Student: The target is a response regulatory domain-containing protein from the Telluria group: MNQINARVLLVDDNKDAVDMVSQFLFIQRIDRRVAYNGASAVALLAEWPADIVLLDIEMPGMDGYETAIAMHALPRCAELPIVAWTGWDDPGSREAMARAHMVSRLTKPVAMAELLAMVSRFSSGDPTR

The starting minibinder is: PTPEQRQRAKNVGKTLATIELVLEHRRAGIAADPGNLELRAGYAAFLENVRLFIERVEREAAQ

A model of the two together, with the target as the first chain:
Amino acid sequence: MNQINARVLLVDDNKDAVDMVSQFLFIQRIDRRVAYNGASAVALLAEWPADIVLLDIEMPGMDGYETAIAMHALPRCAELPIVAWTGWDDPGSREAMARAHMVSRLTKPVAMAELLAMVSRFSSGDPTR
Amino acid sequence: PTPEQRQRAKNVGKTLATIELVLEHRRAGIAADPGNLELRAGYAAFLENVRLFIERVEREAAQ
């Protein structure tokens, strides 16, 4: 079976939108988890080692830059690929993304082919997960 | 409408945009392989989730 062998963590406070993307990935047979805020995303990552994170920037409380910094501070997560997942009306800052060590950016709403290409780029190819 | 109702409506709009892009991708996949029952079953499963989402939105709007 030819599939993406990556664990994808999706982080977004818009539950319905992120759940639709999660269901899309599930049907694609891609292992994925969802968190709806920064604090729960960091806690989840500590217990479930993701290969890539798609991380909303504009979140109440702990924003996406703060979340990315906290994720990279976790053991073995210093090089974790974190992709900024920004709204059209909040494209983010190049400087803030660089400080948070975000590797790329996706603009919502994202075409599913573009989403899959980003996930595939960071696929480990390791079936042990 | 309350600030929460306005935010919910904005989020519904963003969710509908996401749904449209997922449906476009799935329809293209089915068109490229029309005999693939797994693709058609996945499309049907996704449509059921969309239907449930719309039902919830309509129920909340009636409250």
């Amino acid at each position: 079976m030819n599939q993406i062998n990556a664990r994808v963590l999706l982080v977004d406070d818009n539950k319905d939108a992120v759940d639709m993307v999660s269901q899309f990935l599930f049907i694609q047979r891609i292992d994925r988890r969802v968190a709806y805020n920064g604090a729960s995303a960091v806690a989840l990552l500590a217990e479930w080692p993701a290969d890539i994170v798609l991380l909303d920037i504009e979140m109440p409380g702990m924003d996406g830059y703060e979340t990315a910094i906290a994720m990279h501070a976790l053991p073995r997560c210093a090089e974790l690929p974190i992709v900024a997942w920004t709204g059209w009306d909040d494209p983010g800052s190049r400087e803030a993304m660089a400080r948070a060590h975000m590797v790329s950016r996706l603009t919502k709403p994202v075409a599913m082919a573009e989403l899959l290409a980003m996930v595939s780029r960071f696929s480990s190819g390791d079936p042990t997960r | 409408p309350t600030p929460e109702q306005r935010q919910r409506a904005k989020n519904v709009g963003k969710t509908l945009a996401t749904i449209e892009l997922v449906l476009e991708h799935r329809r293209a996949g089915i068109a490229a392989d029309p005999g693939n029952l797994e693709l058609r079953a996945g499309y049907a499963a996704f449509l059921e989730n969309v239907r449930l989402f719309i039902e919830r939105v309509e129920r909340e709007a009636a409250q």

All structures and binding outcomes here come from computed predictions, not measurements. What does the binder edit I19M do?

Tutor: It scores below the starting design, which remains the parent, our best so far. I19, on the binder's first helix, rests against the target's M20. Flexible methionine may fit there less snugly, but the mutant cannot be placed reliably.

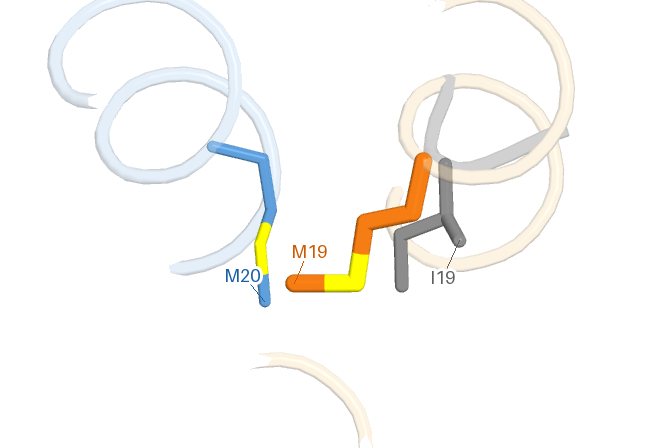
I19M laid onto the parent's pose near target M20, with the old side chain gray, the new one orange and target residues blue. Each close-up shows one of several predicted models, with close polar atoms joined by dashes; the description keeps to bonds found in a majority of the models.

Student: What about L21W, on the same helix?

Tutor: Predicted affinity is lower. Leucine lies against the target's loop residues P109 and V110. Tryptophan may be too bulky there, though no dependable model of the complex emerges.

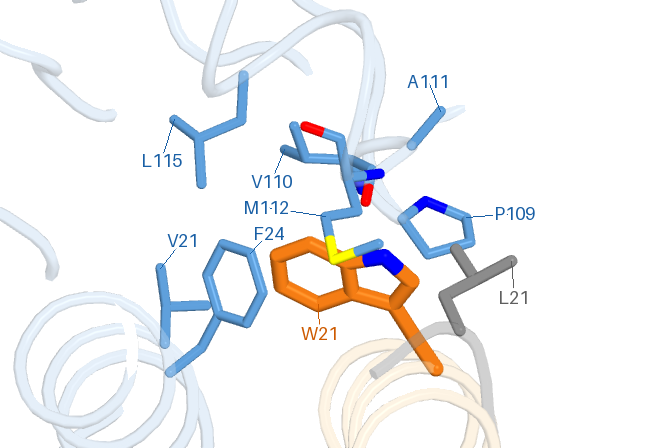
L21W among target residues including P109, V110 and M112.

Student: And L21I together with R26K?

Tutor: The pair is predicted to weaken binding. In the parent, L21 meets that target loop and R26 meets target I27. Both edits look conservative, yet the binding arrangement becomes uncertain, and neither can be blamed alone.

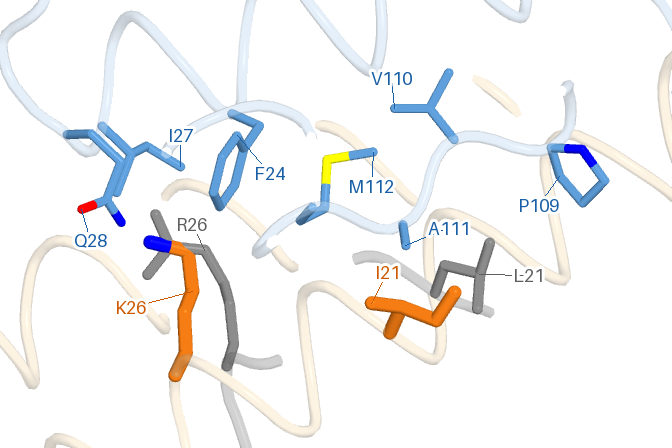
L21I and R26K near target I27, P109 and V110.

Student: What happens with K14E, a charge reversal on the first helix?

Tutor: It scores far above the parent and takes its place. Lysine only grazes the target's N14, whereas glutamate hydrogen-bonds to it. Target K108 is also close, so replacing a positive charge with a negative one plausibly helps.

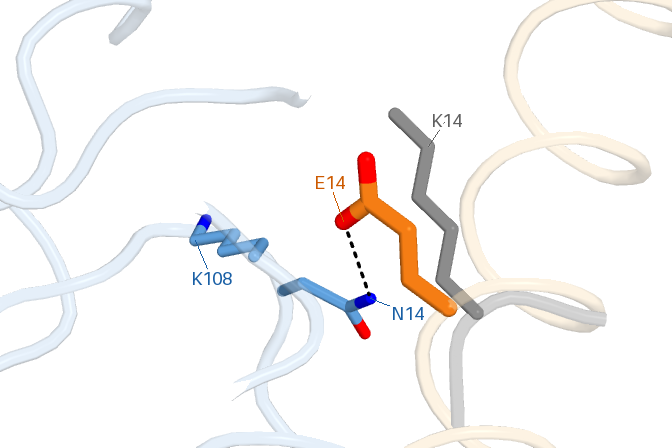
K14E beside target N14 and K108.

Student: From there, how do E14T and V22W fare together?

Tutor: Predicted affinity is much lower. Threonine touches target K108 but lacks the bond to N14. Tryptophan keeps valine's contacts with target F24 and M112, reaches V21 and L115, and bonds to the V110 backbone. Binder R8 gains a salt bridge, but T15, L21 and R26 each lose a contact. The large ring may displace the helix, although losing glutamate could matter too.

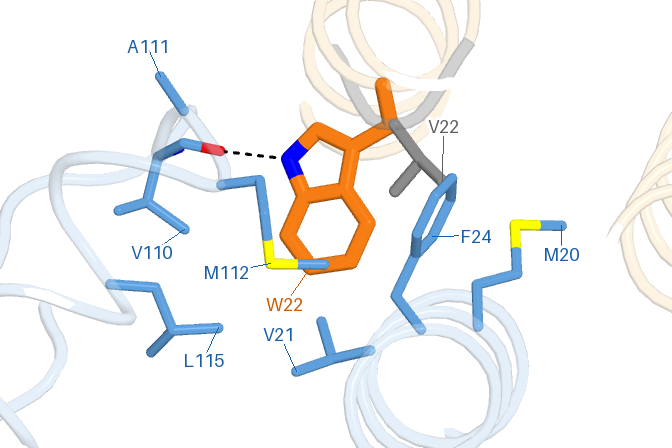
V22W among target V21, F24, V110, M112 and L115.

Student: What about T15W with H25Y?

Tutor: The predicted effect is strongly negative. Binder T15 sits against target D16 and A17, hydrogen-bonding to the latter's backbone, while binder H25 contacts target F24, M112 and A113. Either larger replacement could crowd its site, but there is no trustworthy bound structure to check.

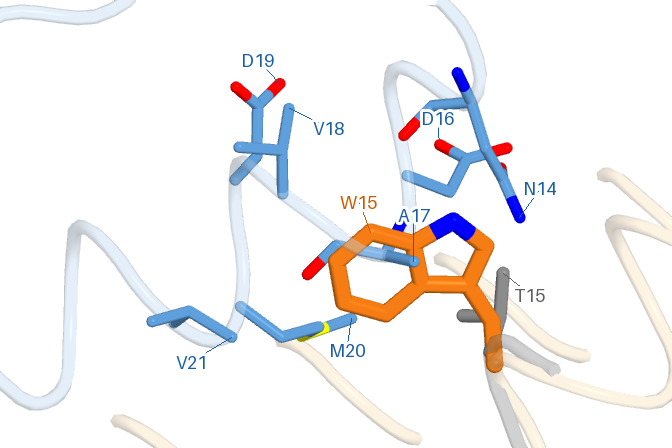
T15W laid onto the parent's pose near target D16, A17 and M20.

Student: And V22I with G29Q?

Tutor: This mutant scores above the parent, so both edits carry forward. Isoleucine adds target M20 to valine's nonpolar partners, F24 and M112. Glutamine hydrogen-bonds to target Q28, where glycine has no lasting contact. Binder R26 also gains target F24, while binder E14 loses its bond to N14. Either edit, or both, could supply the gain.

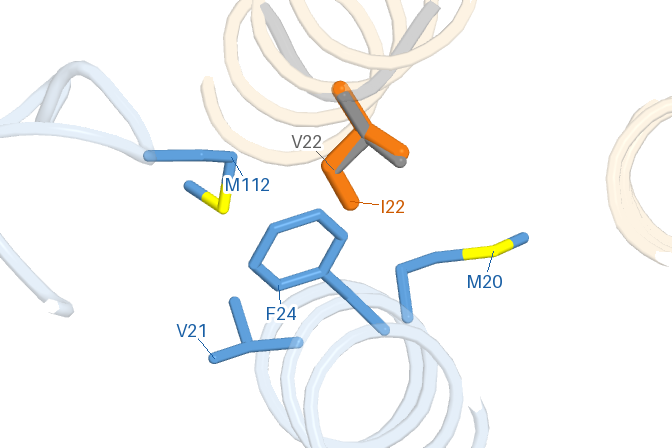
V22I beside target M20, F24 and M112.

Student: What do E14M and R56N do?

Tutor: Together they are predicted to weaken binding greatly. Methionine lies against target K108 and P109 but has no negative charge. On the binder's second helix, asparagine gives up arginine's salt bridge to target D16. Lost charge pairing is a likely cause, with each edit's share unknown.

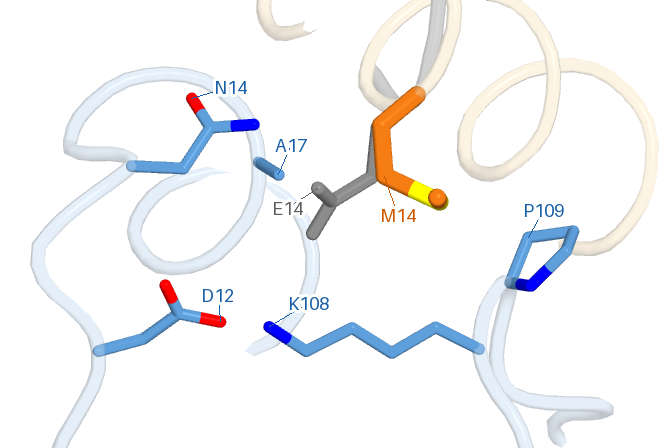
E14M near target N14, K108 and P109.

Student: How about N49R, on the second helix?

Tutor: Predicted affinity is about the same, so the parent stays. Asparagine hydrogen-bonds to target Q23, whereas arginine leans on Q23 and M20. Binder T15 also loses its bond to target A17. The added packing may offset the lost bonds.

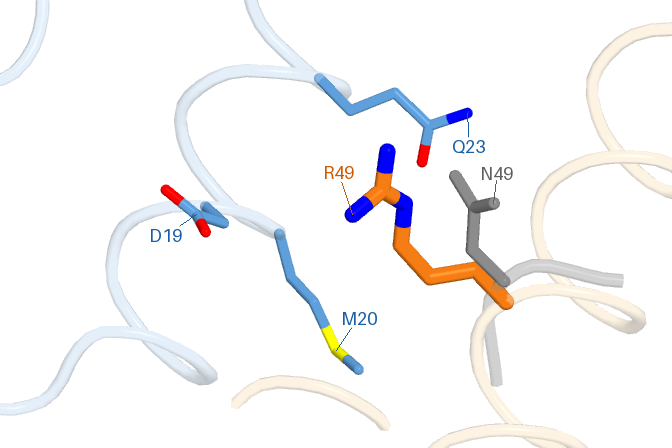
N49R beside target D19, M20 and Q23.

Student: And F46A?

Tutor: It scores below the parent. The phenylalanine ring reaches from the second helix to target M20, a contact alanine cannot maintain, and binder T15 again loses its bond to the target backbone. Covering that methionine appears useful.

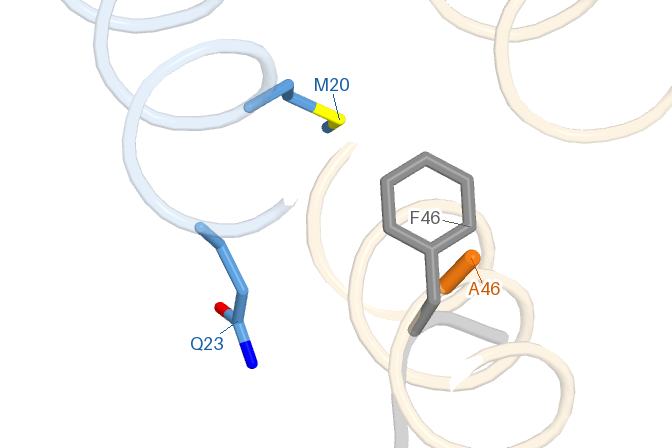
F46A near target M20 and Q23.

Student: What does E58L do?

Tutor: The predicted effect is neutral, and the edit is not kept. Neither side chain at this second-helix position steadily touches the target, which probably explains the tolerance.

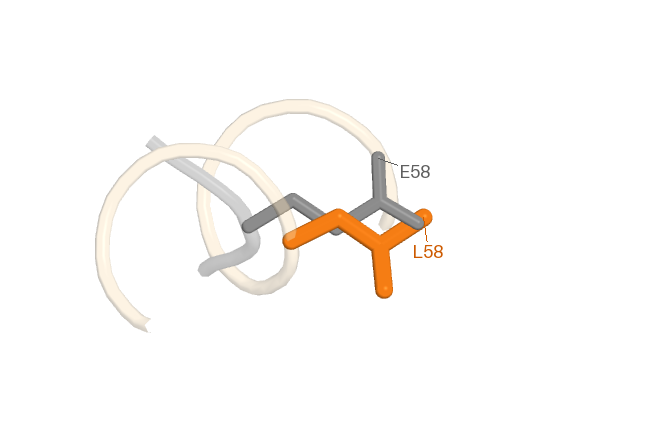
E58L, with no target residue close enough to draw.

Student: Back on the first helix, what about T18V?

Tutor: It scores level with the parent, which stays. These similarly sized side chains both just brush target A17, M20 and V21, so the hydroxyl seems dispensable. Elsewhere, binder E14 regains its bond to target N14, and binder R26 loses touch with target F24.

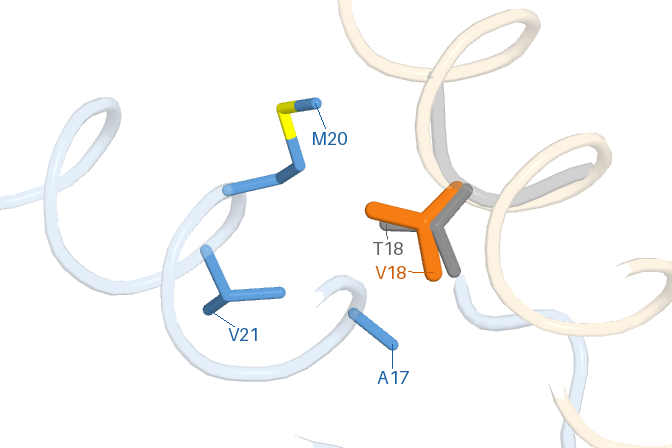
T18V near target A17, M20 and V21.

Student: How does F53I fare?

Tutor: Predicted affinity is lower. From the second helix, phenylalanine spans target D16 and M20, while isoleucine retains only M20. The broad ring probably covers this stretch of target helix better.

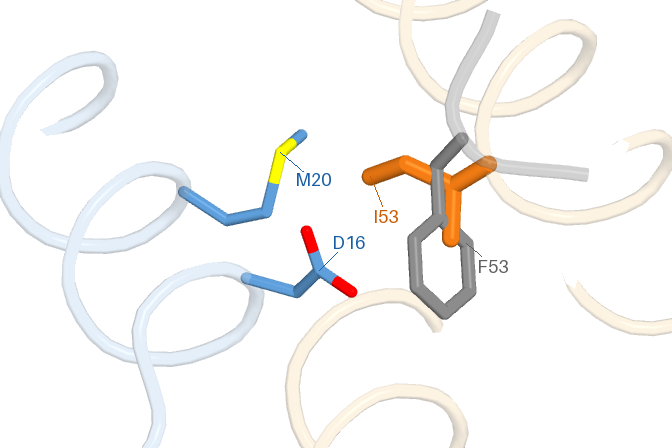
F53I beside target D16 and M20.

Student: What does L21W do in the current parent?

Tutor: It scores far below the parent. Tryptophan meets the same target residues as leucine: P109, V110 and A111. However, although binder T15 gains target M20, it loses its backbone bond, and binder H25 and R26 lose target A113 and F24, respectively. Fitting the ring in seems to disturb contacts along the helix.

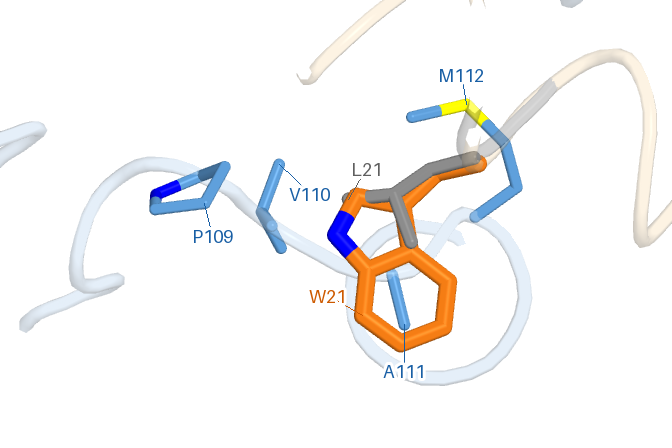
L21W beside target P109, V110, A111 and M112.

Student: And R26L?

Tutor: It is predicted to strengthen binding greatly, and this mutant becomes the parent. Leucine touches target F24 and I27 just as arginine does, but an uncharged, oily side chain presumably suits those nonpolar partners better. Binder A45 gains a backbone hydrogen bond to target Q23, which binder F46 now also touches. A salt bridge from binder K10 to the target's E58 is lost.

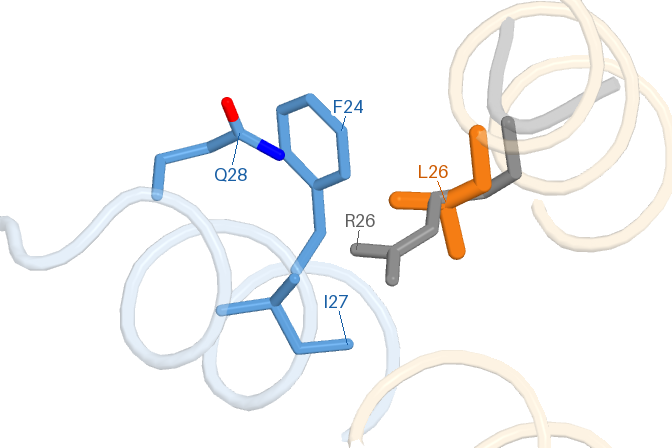
R26L near target F24, I27 and Q28.

Student: What happens with I22S?

Tutor: Predicted affinity hardly changes, and isoleucine stays. It nestles against target M20, F24 and M112, whereas serine only skims the last two. Binder K10 regains its salt bridge and binder F46 reaches target I27, which may compensate. The contacts at position 22 alone do not explain the result.

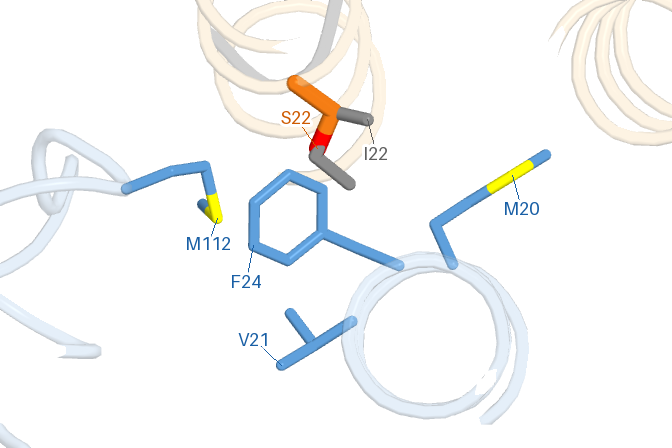
I22S among target M20, F24 and M112.

Student: And N11Q?

Tutor: It scores about even with the parent and is not carried forward. Both side chains rest on target N14, and the backbone hydrogen bond there persists. Glutamine adds a bond to target D13, while binder R8 and K10 gain salt bridges. Such polar contacts may barely repay the cost of shedding water.

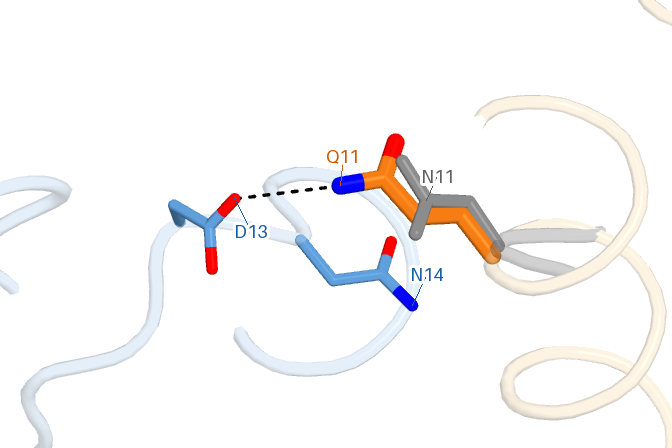
N11Q beside target D13 and N14.

Student: Which design is best overall?

Tutor: The one carrying K14E, V22I, R26L and G29Q, which scores far above the start and has a confidently predicted interface: PTPEQRQRAKNVGETLATIELILEHLRAQIAADPGNLELRAGYAAFLENVRLFIERVEREAAQ

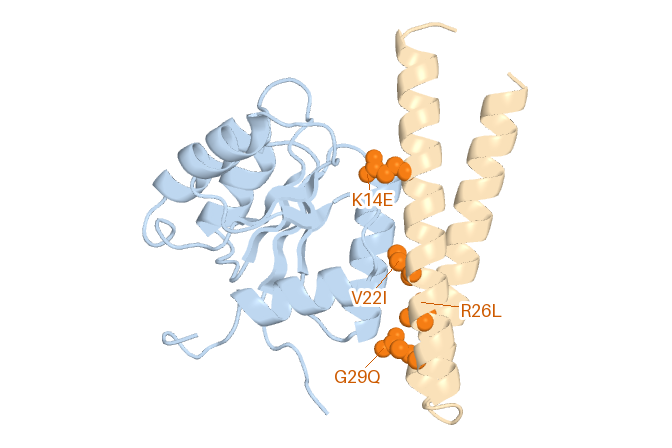
The final complex, with the target pale blue, the binder pale orange and side chains that differ from the start as orange spheres.

Student: So what does this target want from a binder?

Tutor: The predictions most clearly favor glutamate at binder position 14, which forms a salt bridge with target K108 in the final model despite the nearby D12, and leucine at 26, against target F24 and I27. They also favor leucine at 21 on the target's P109 loop, and phenylalanines at 46 and 53 over target M20.

Binder T15, H25, Q29 and R56 supply hydrogen bonds, packing and a salt bridge to target D16, though the evidence for them comes from paired edits. Positions 11, 18, 49 and 58 tolerate the replacements tried, and 22 accepts serine.

The predictions argue against methionine at 19, shrinking either phenylalanine, and tryptophan at 21, and possibly at 15 or 22. They favor matching the target's local charge, shape and nonpolar surface over simply adding contacts.